# Redesigning a nanobody against an archaeal DUF3303 protein

Target, a DUF3303 domain-containing protein from Archaea: MIGIVILYKLKTPMSKAEVKKAKEEWEKFKKSIKKDVKLIGEYAHAWGTSYNGFMLMEAKSFDAFQKFWGEFRDVTRWYAIETHTIFGEKE

Starting nanobody, numbered sequentially along its chain: EVKLVESGGGLVQPGGSLRLSCAASGGTSKYYILGWYRQTPGKQRDLVADISNGGRTIYGDSVKGRFTISRDNTKNTVYLQMNSLKPEDTAVYYCARQDYNPFHDRWGDYNYWGQGTQVTVSS

The predicted pose of the binder on its target:
């Protein structure tokens, strides 16, 4: 089991319509996440870092995460313009 | 090594059409973006359009509705259909590729570029 932190930066500016579209696409995408990857939590308006927010996830393997990653970035790249990901083994 | 080869540029009258192709070869990444950028002398390269493996597209505002990007993953080829061409579309068009990197990923940091193909729109 791998623990995962994904820090992200959002494009600026975003119009109200863009924010609505991004949220709708994200909620739809979350329903498609396979069982071998788990979204534990989402955290917005981060402080103490230059990133805007982060997500906590777990994956059964790195291969499971890589499959998730491709689909995740397809959906999010137009508004989550930069990411930094930290991986660790669960004890 | 990734190699990108553009074709299909040329001279066309306003209102005309052109289709650009870019054949990609090499590389080991499974997930990557293919796209088209254009540059006029003295200016920075501007996004025309890009497309992911999953087929999601992003277009520059000035070309929406006139240009269509598509890709054939079996041939590793990206296409740009350019319709209703205007003199303002005159530029060198570059094929580009950005590999996804799960450790650190910034959209717009394209790793590989073609040599470019000239498109000239004039009467």
């Amino acid at each position: 089991m791998i623990g995962i932190v994904i820090l992200y930066k959002l494009k600026t500016p975003m119009s109200k319509a863009e924010v609505k579209k991004a949220k709708e696409e994200w909620e739809k995408f979350k329903k498609s996440i396979k069982k071998d990857v788990k979204l534990i939590g989402e955290y917005a308006h981060a402080w103490g870092t230059s990133y805007n927010g982060f997500m906590l996830m777990e994956a059964k393997s790195f291969d499971a995460f890589q499959k998730f990653w491709g689909e995740f970035r397809d959906v999010t790249r137009w508004y989550a313009i930069e990411t930094h990901t930290i991986f660790g083994e669960k004890e | 090594e990734v190699k990108l080869v553009e074709s299909g540029g040329g001279l066309v009258q306003p209102g005309g059409s052109l289709r650009l192709s870019c054949a990609a070869s090499g590389g080991t990444s499974k997930y990557y973006i293919l796209g088209w950028y254009r540059q006029t002398p003295g200016k920075q390269r501007d996004l025309v359009a890009d497309i992911s493996n999953g087929g999601r597209t992003i277009y520059g505002d000035s070309v929406k509705g006139r240009f269509t990007i598509s890709r054939d993953n079996t041939k590793n080829t990206v296409y740009l259909q350019m319709n209703s061409l205007k003199p303002e579309d005159t530029a060198v068009y570059y094929c580009a590729r950005q590999d996804y990197n799960p450790f650190h990923d910034r959209w717009g940091d394209y790793n590989y570029w073609g040599q470019g193909t000239q498109v000239t729109v004039s009467s």

All structures here were modeled, and the effects on binding are estimates that have not been tested by experiment.

## 1. Q98G

Q98G, in the binder's CDR3 loop, was predicted to diminish binding sharply. Q98 had no steady contact with the target, yet the glycine variant could not be placed reliably. The glutamine may have supported the loop's shape, which a flexible glycine would do poorly.

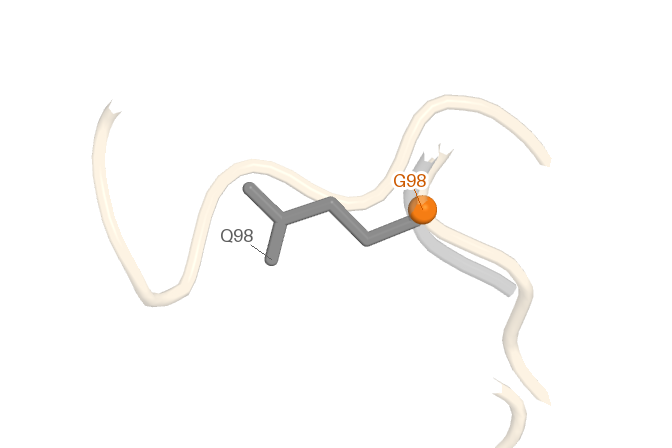
Q98G, with the old side chain in gray and the new residue in orange; target residues, blue in other close-ups, are too distant to appear. These views use one predicted model apiece and draw its polar contacts as dashes; a bond that most other predictions lack is treated as absent in the text.

## 2. N101F

N101F, also in CDR3, ranked far lower than the parent. The asparagine had only grazed target W69, and phenylalanine left no convincing binding arrangement. A bulky ring may have been hard to accommodate in this part of the loop.

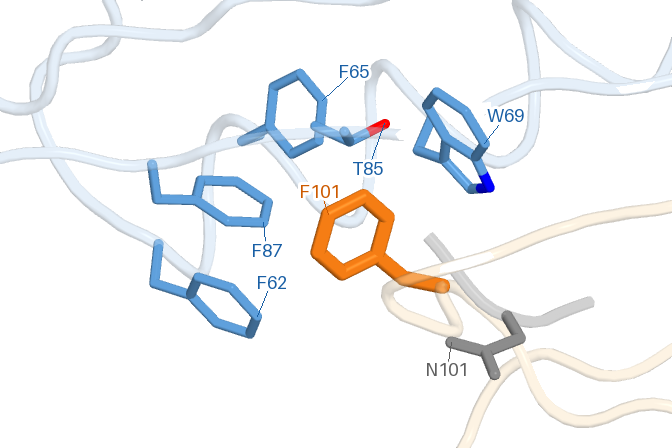
N101F with target F62, F65, W69, T85 and F87.

## 3. Q98N

Shortening the CDR3 glutamine with Q98N was expected to hurt. Asparagine kept the amide group, but the binder's placement became uncertain. No lost target contact explained this; perhaps the amide needed glutamine's reach to support the loop.

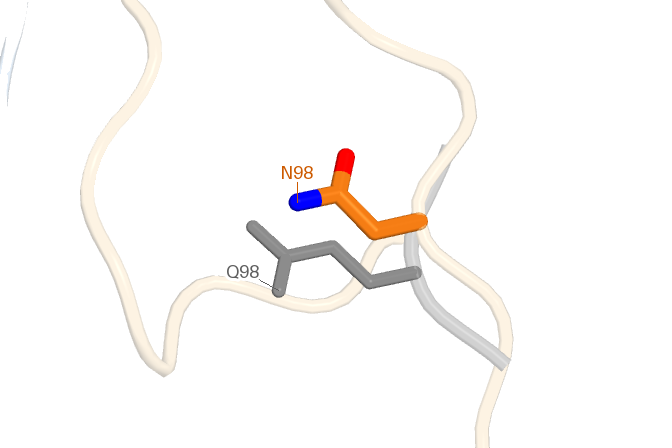
Q98N, with no target residue near enough to show.

## 4. D50W

D50W, in CDR2, brought a predicted loss. The aspartate had formed a salt bridge with target R77, whereas tryptophan only rested against it. Binder D105 picked up a bridge to that arginine, but binder R56 and I58 lost their contacts with it. The rearrangement apparently did not make up for the original charge pair.

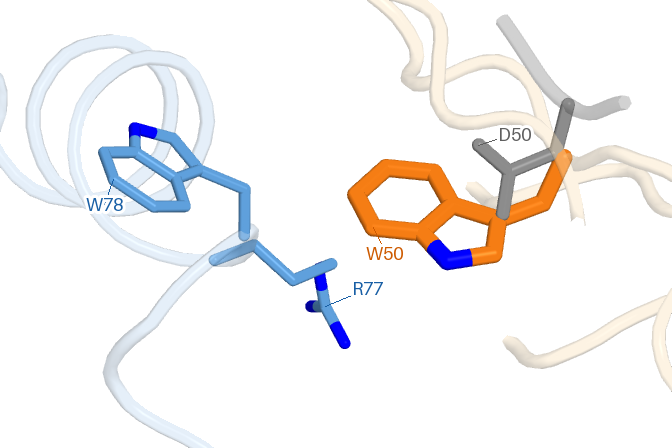
D50W beside target R77 and W78.

## 5. W107R

W107R, in CDR3, was predicted to boost binding and became the new parent. Arginine preserved the backbone-to-backbone hydrogen bond with target I81, added hydrogen bonds to the backbone of target R77 and W78, and packed against R77 and I81.

Its long side chain ends in hydrogen-bond donors well suited to backbone carbonyls. Those bonds probably outweighed the contacts that binder R56 and I58 lost with target R77.

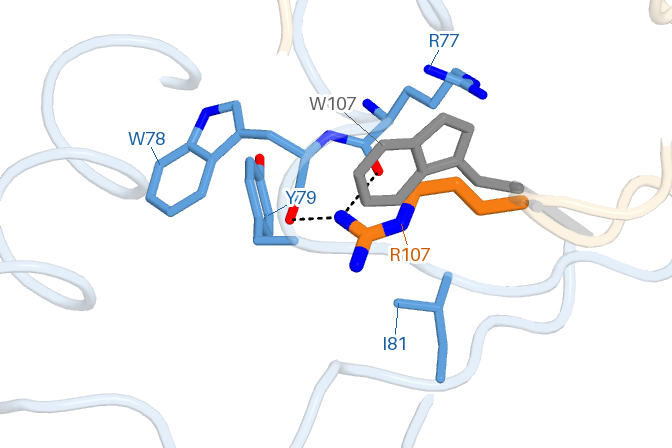
W107R with target R77, W78, Y79 and I81.

## 6. D50I

The predicted effect of D50I in CDR2 was strongly negative. Isoleucine could not form the salt bridge to target R77, and no dependable complex emerged. As with tryptophan, a hydrophobic side chain seemed a poor substitute for the negative charge.

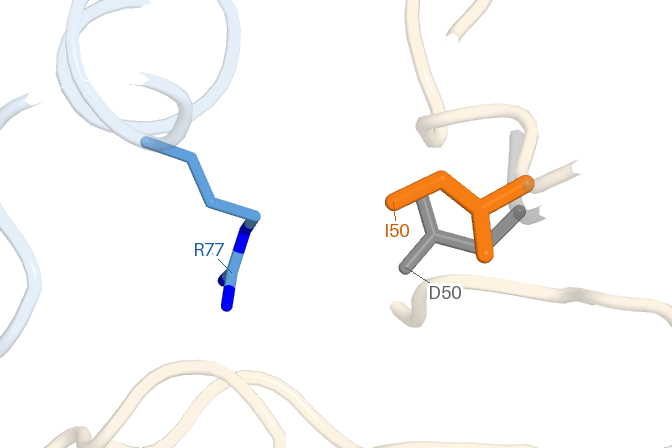
D50I and target R77.

## 7. G54N, H104Y and Y110D

Combining G54N in CDR2 with H104Y and Y110D in CDR3 left predicted binding about the same, so the parent stayed. N54 hydrogen-bonded to target D74, which glycine had hardly reached. Y104 reproduced histidine's hydrogen bond to target E82 and its packing against E82 and H84, while D110 gave up a glancing contact with target R77. Small gains and losses may have canceled.

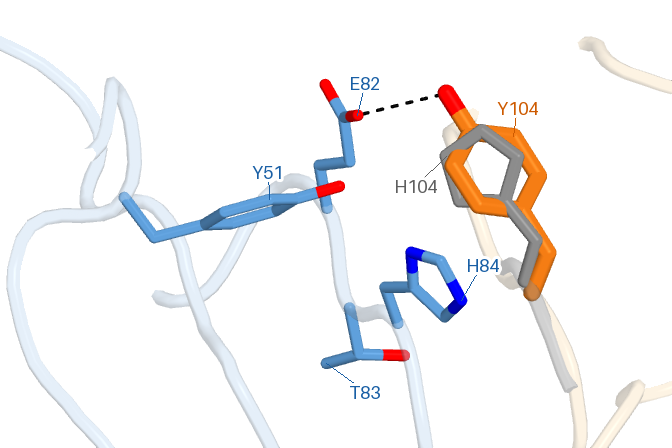
H104Y with target Y51, E82, T83 and H84.

## 8. D50N, G54E and Y100F

The variant with D50N and G54E in CDR2 and Y100F in CDR3 ranked far lower and had no reliable placement. D50N neutralized a partner of target R77, G54E put an acid near target D74, and Y100F removed the hydroxyl from a ring lying against target W69, G70 and R73. Poorer charge matching was a plausible cause, though no change was isolated.

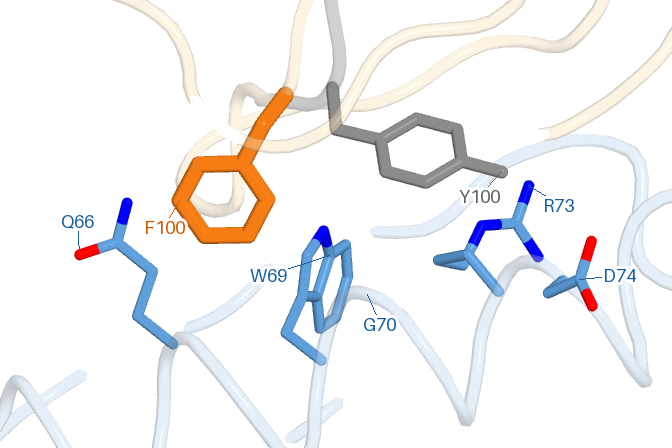
Y100F with target Q66, W69, G70, R73 and D74.

## 9. I33D, P102F and H104N

I33D in CDR1, with P102F and H104N in CDR3, ranked about level with the parent and was not kept. Proline had packed against target W69, and F102 extended that contact to target F62, F65, Q66 and F87, a largely aromatic patch.

D33 replaced packing against target R77 with a salt bridge, but binder D50 lost its own, and binder S52 lost its hydrogen bond to target D74. N104 bonded to target H84 instead of E82. These trades may have offset the broader packing.

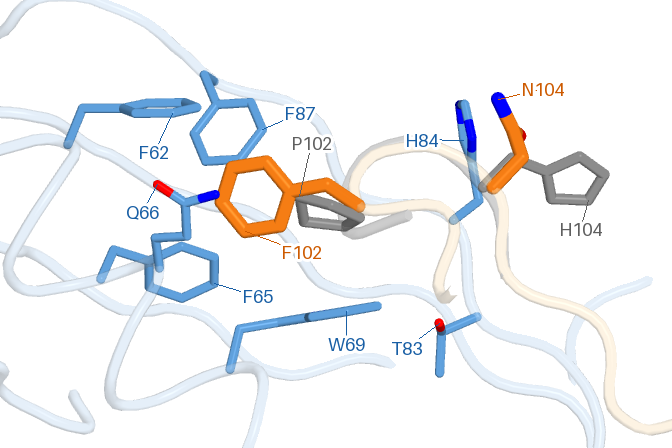
P102F and H104N with target F62, F65, Q66, W69, H84 and F87.

## 10. I33Y

I33Y, in CDR1, gave a predicted gain and was carried forward. Like isoleucine, tyrosine lay against target R77, but an aromatic face can also attract arginine's positive charge. New hydrogen bonds may have contributed too: binder Q98 now reached target R77, and binder R56 reached the backbone of target D74.

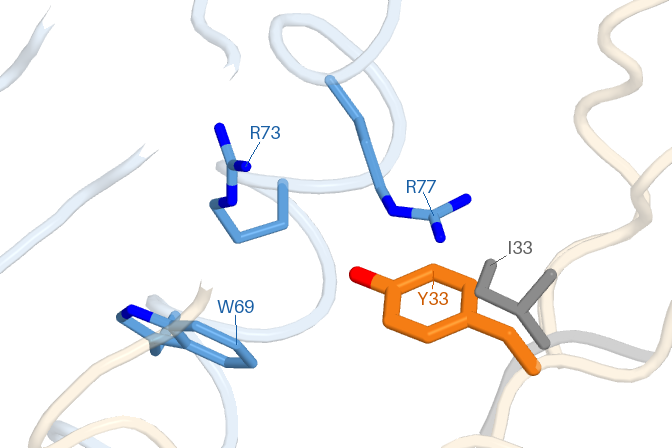
I33Y with target W69, R73 and R77.

## 11. G54K, P102Y and F103Y

Together, G54K in CDR2 and P102Y and F103Y in CDR3 were expected to help, and all three entered the parent. Where glycine had only brushed target D74, K54 formed a salt bridge with target E71. Y102 added packing against target F62 and Q66 while keeping the W69 contact and the backbone hydrogen bond to T85.

Y103 retained its backbone bonds to target H84 and T85 and its packing against F87, but no longer touched F62. The new charge pair and wider aromatic contact were likely contributors, although their effects could not be separated.

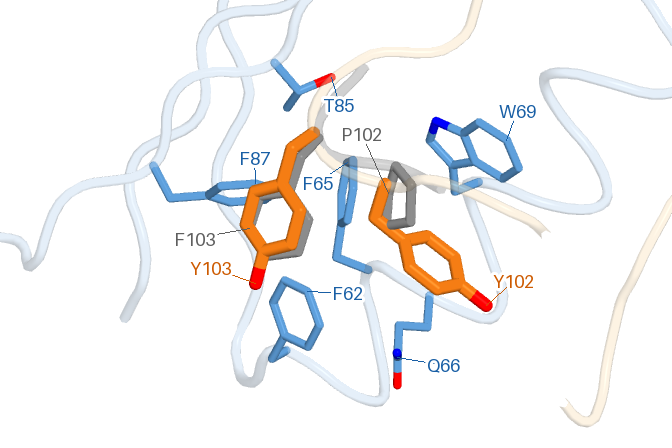
P102Y and F103Y with target F62, F65, Q66, W69, T85 and F87.

## 12. Q98G

On the updated parent, Q98G again produced a large predicted loss. This time it removed a hydrogen bond from CDR3 to target R77. Binder R107 also lost its bond to that residue's backbone, and binder K54 lost its bridge to target E71. Such scattered effects fitted the idea that Q98 helped organize the binding surface.

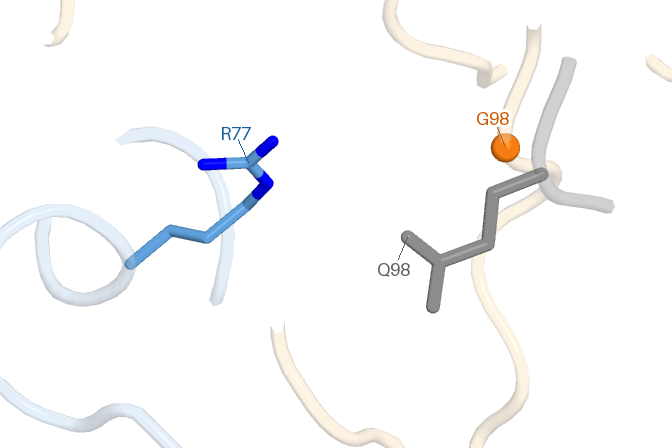
Q98G and target R77.

## 13. Y33K, S52R and R56K

Y33K in CDR1, with S52R and R56K in CDR2, was predicted to diminish binding greatly. In the parent, Y33 had packed against target R77, S52 and R56 had hydrogen-bonded to target D74, and R56 had paired with target E25. The variant yielded no trustworthy complex. Added positive charge near target R77 may have been unfavorable, but any of the changes could have contributed.

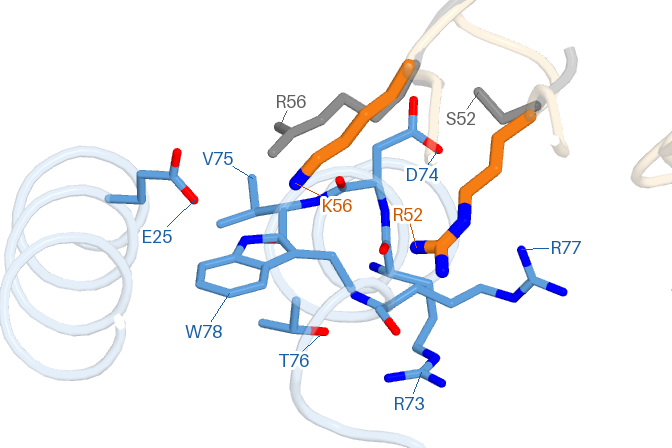
S52R and R56K overlaid on the parent's pose, with target E25, R73, D74, R77 and W78.

## 14. R56Q, Y102N and D105E

R56Q in CDR2, combined with Y102N and D105E in CDR3, ranked lower. Q56 still touched target D74 but lost the bond to its backbone and the salt bridge to target E25. N102 hydrogen-bonded to target Q66 and traded contact with F62 for F65. E105 kept the bridge to target R73 and added hydrogen bonds to W69 and T83. The new bonds apparently could not offset losing a charge pair and an aromatic ring.

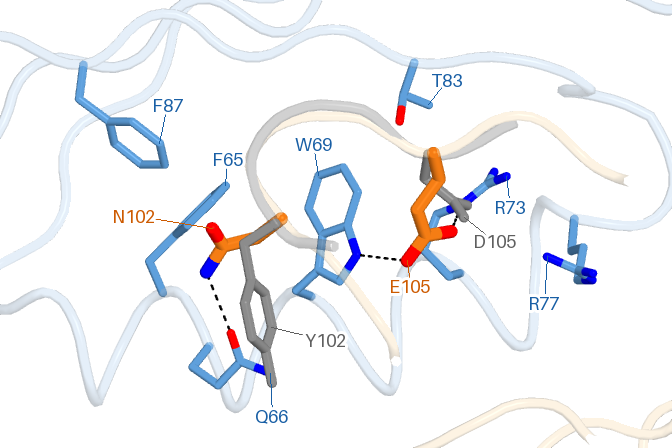
Y102N and D105E with target F65, Q66, W69, R73 and T83.

## 15. R106I

The predicted effect of R106I in CDR3 was roughly neutral, and arginine was retained. Isoleucine lost the salt bridge to target E82 but still packed against it. That bridge therefore seemed to add little, as often happens when water competes for charged groups.

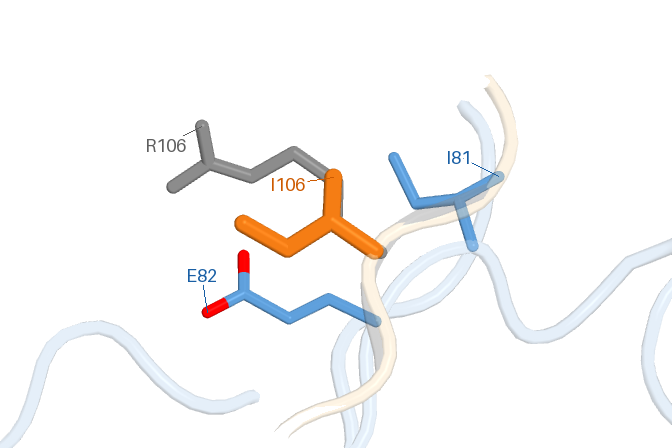
R106I beside target I81 and E82.

## 16. Y100W

Enlarging a CDR3 ring with Y100W was expected to hurt. Tryptophan kept the contact with target W69 and added G70, while binder Y102 gained contacts with target F65 and Q66. The contacts did not explain the loss.

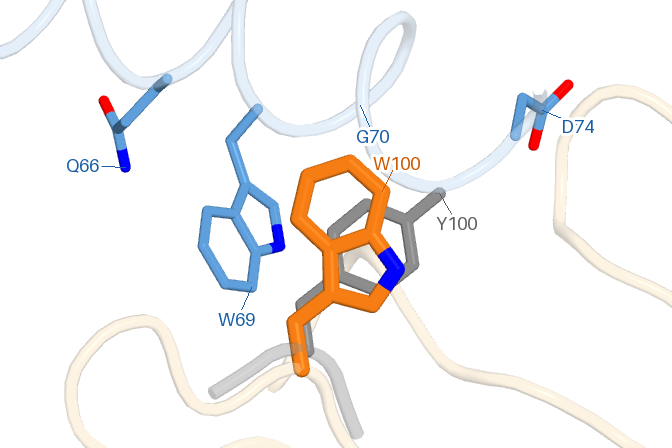
Y100W with target Q66, W69, G70 and D74.

## The resulting design

The best design carried I33Y, G54K, P102Y, F103Y and W107R. It ranked far higher than the starting nanobody, and its interface was predicted with confidence.

Final sequence: EVKLVESGGGLVQPGGSLRLSCAASGGTSKYYYLGWYRQTPGKQRDLVADISNKGRTIYGDSVKGRFTISRDNTKNTVYLQMNSLKPEDTAVYYCARQDYNYYHDRRGDYNYWGQGTQVTVSS

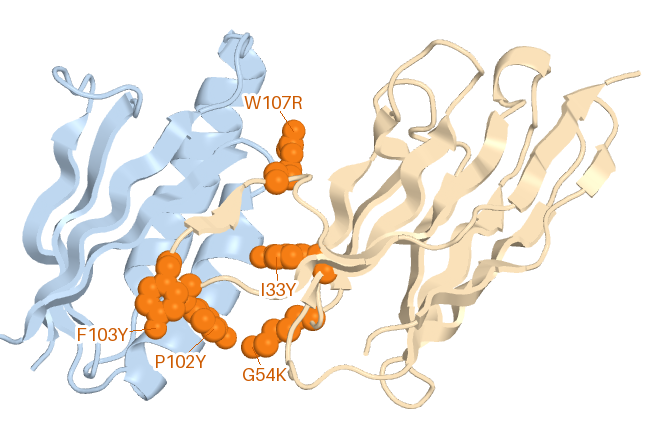
The final complex, with the target in pale blue, the binder in pale orange and the changed side chains as orange spheres.

## What this target wants from a binder

The predictions favored surrounding target R77 with an aspartate at binder position 50, a tyrosine at 33 and a glutamine at 98, plus an arginine at 107 to bond with the nearby target backbone. In CDR2, the preferred design matched target acids with polar or positive side chains: binder S52 with D74, K54 with E71 and R56 with E25.

In CDR3, the favored models used the backbone of binder positions 102, 103, 105 and 107 to grip the target strand from I81 to T85. Tyrosines at 100, 102 and 103 covered the target's aromatic patch, and binder D105 paired with target R73. Positions 104 and 106 appeared more tolerant of change.

The predictions argued against shortening binder Q98, making position 50 hydrophobic, or placing phenylalanine at 101 or tryptophan at 100. They also disfavored the combination that put positive charges at 33 and 52. Extra contacts alone did not ensure a predicted gain.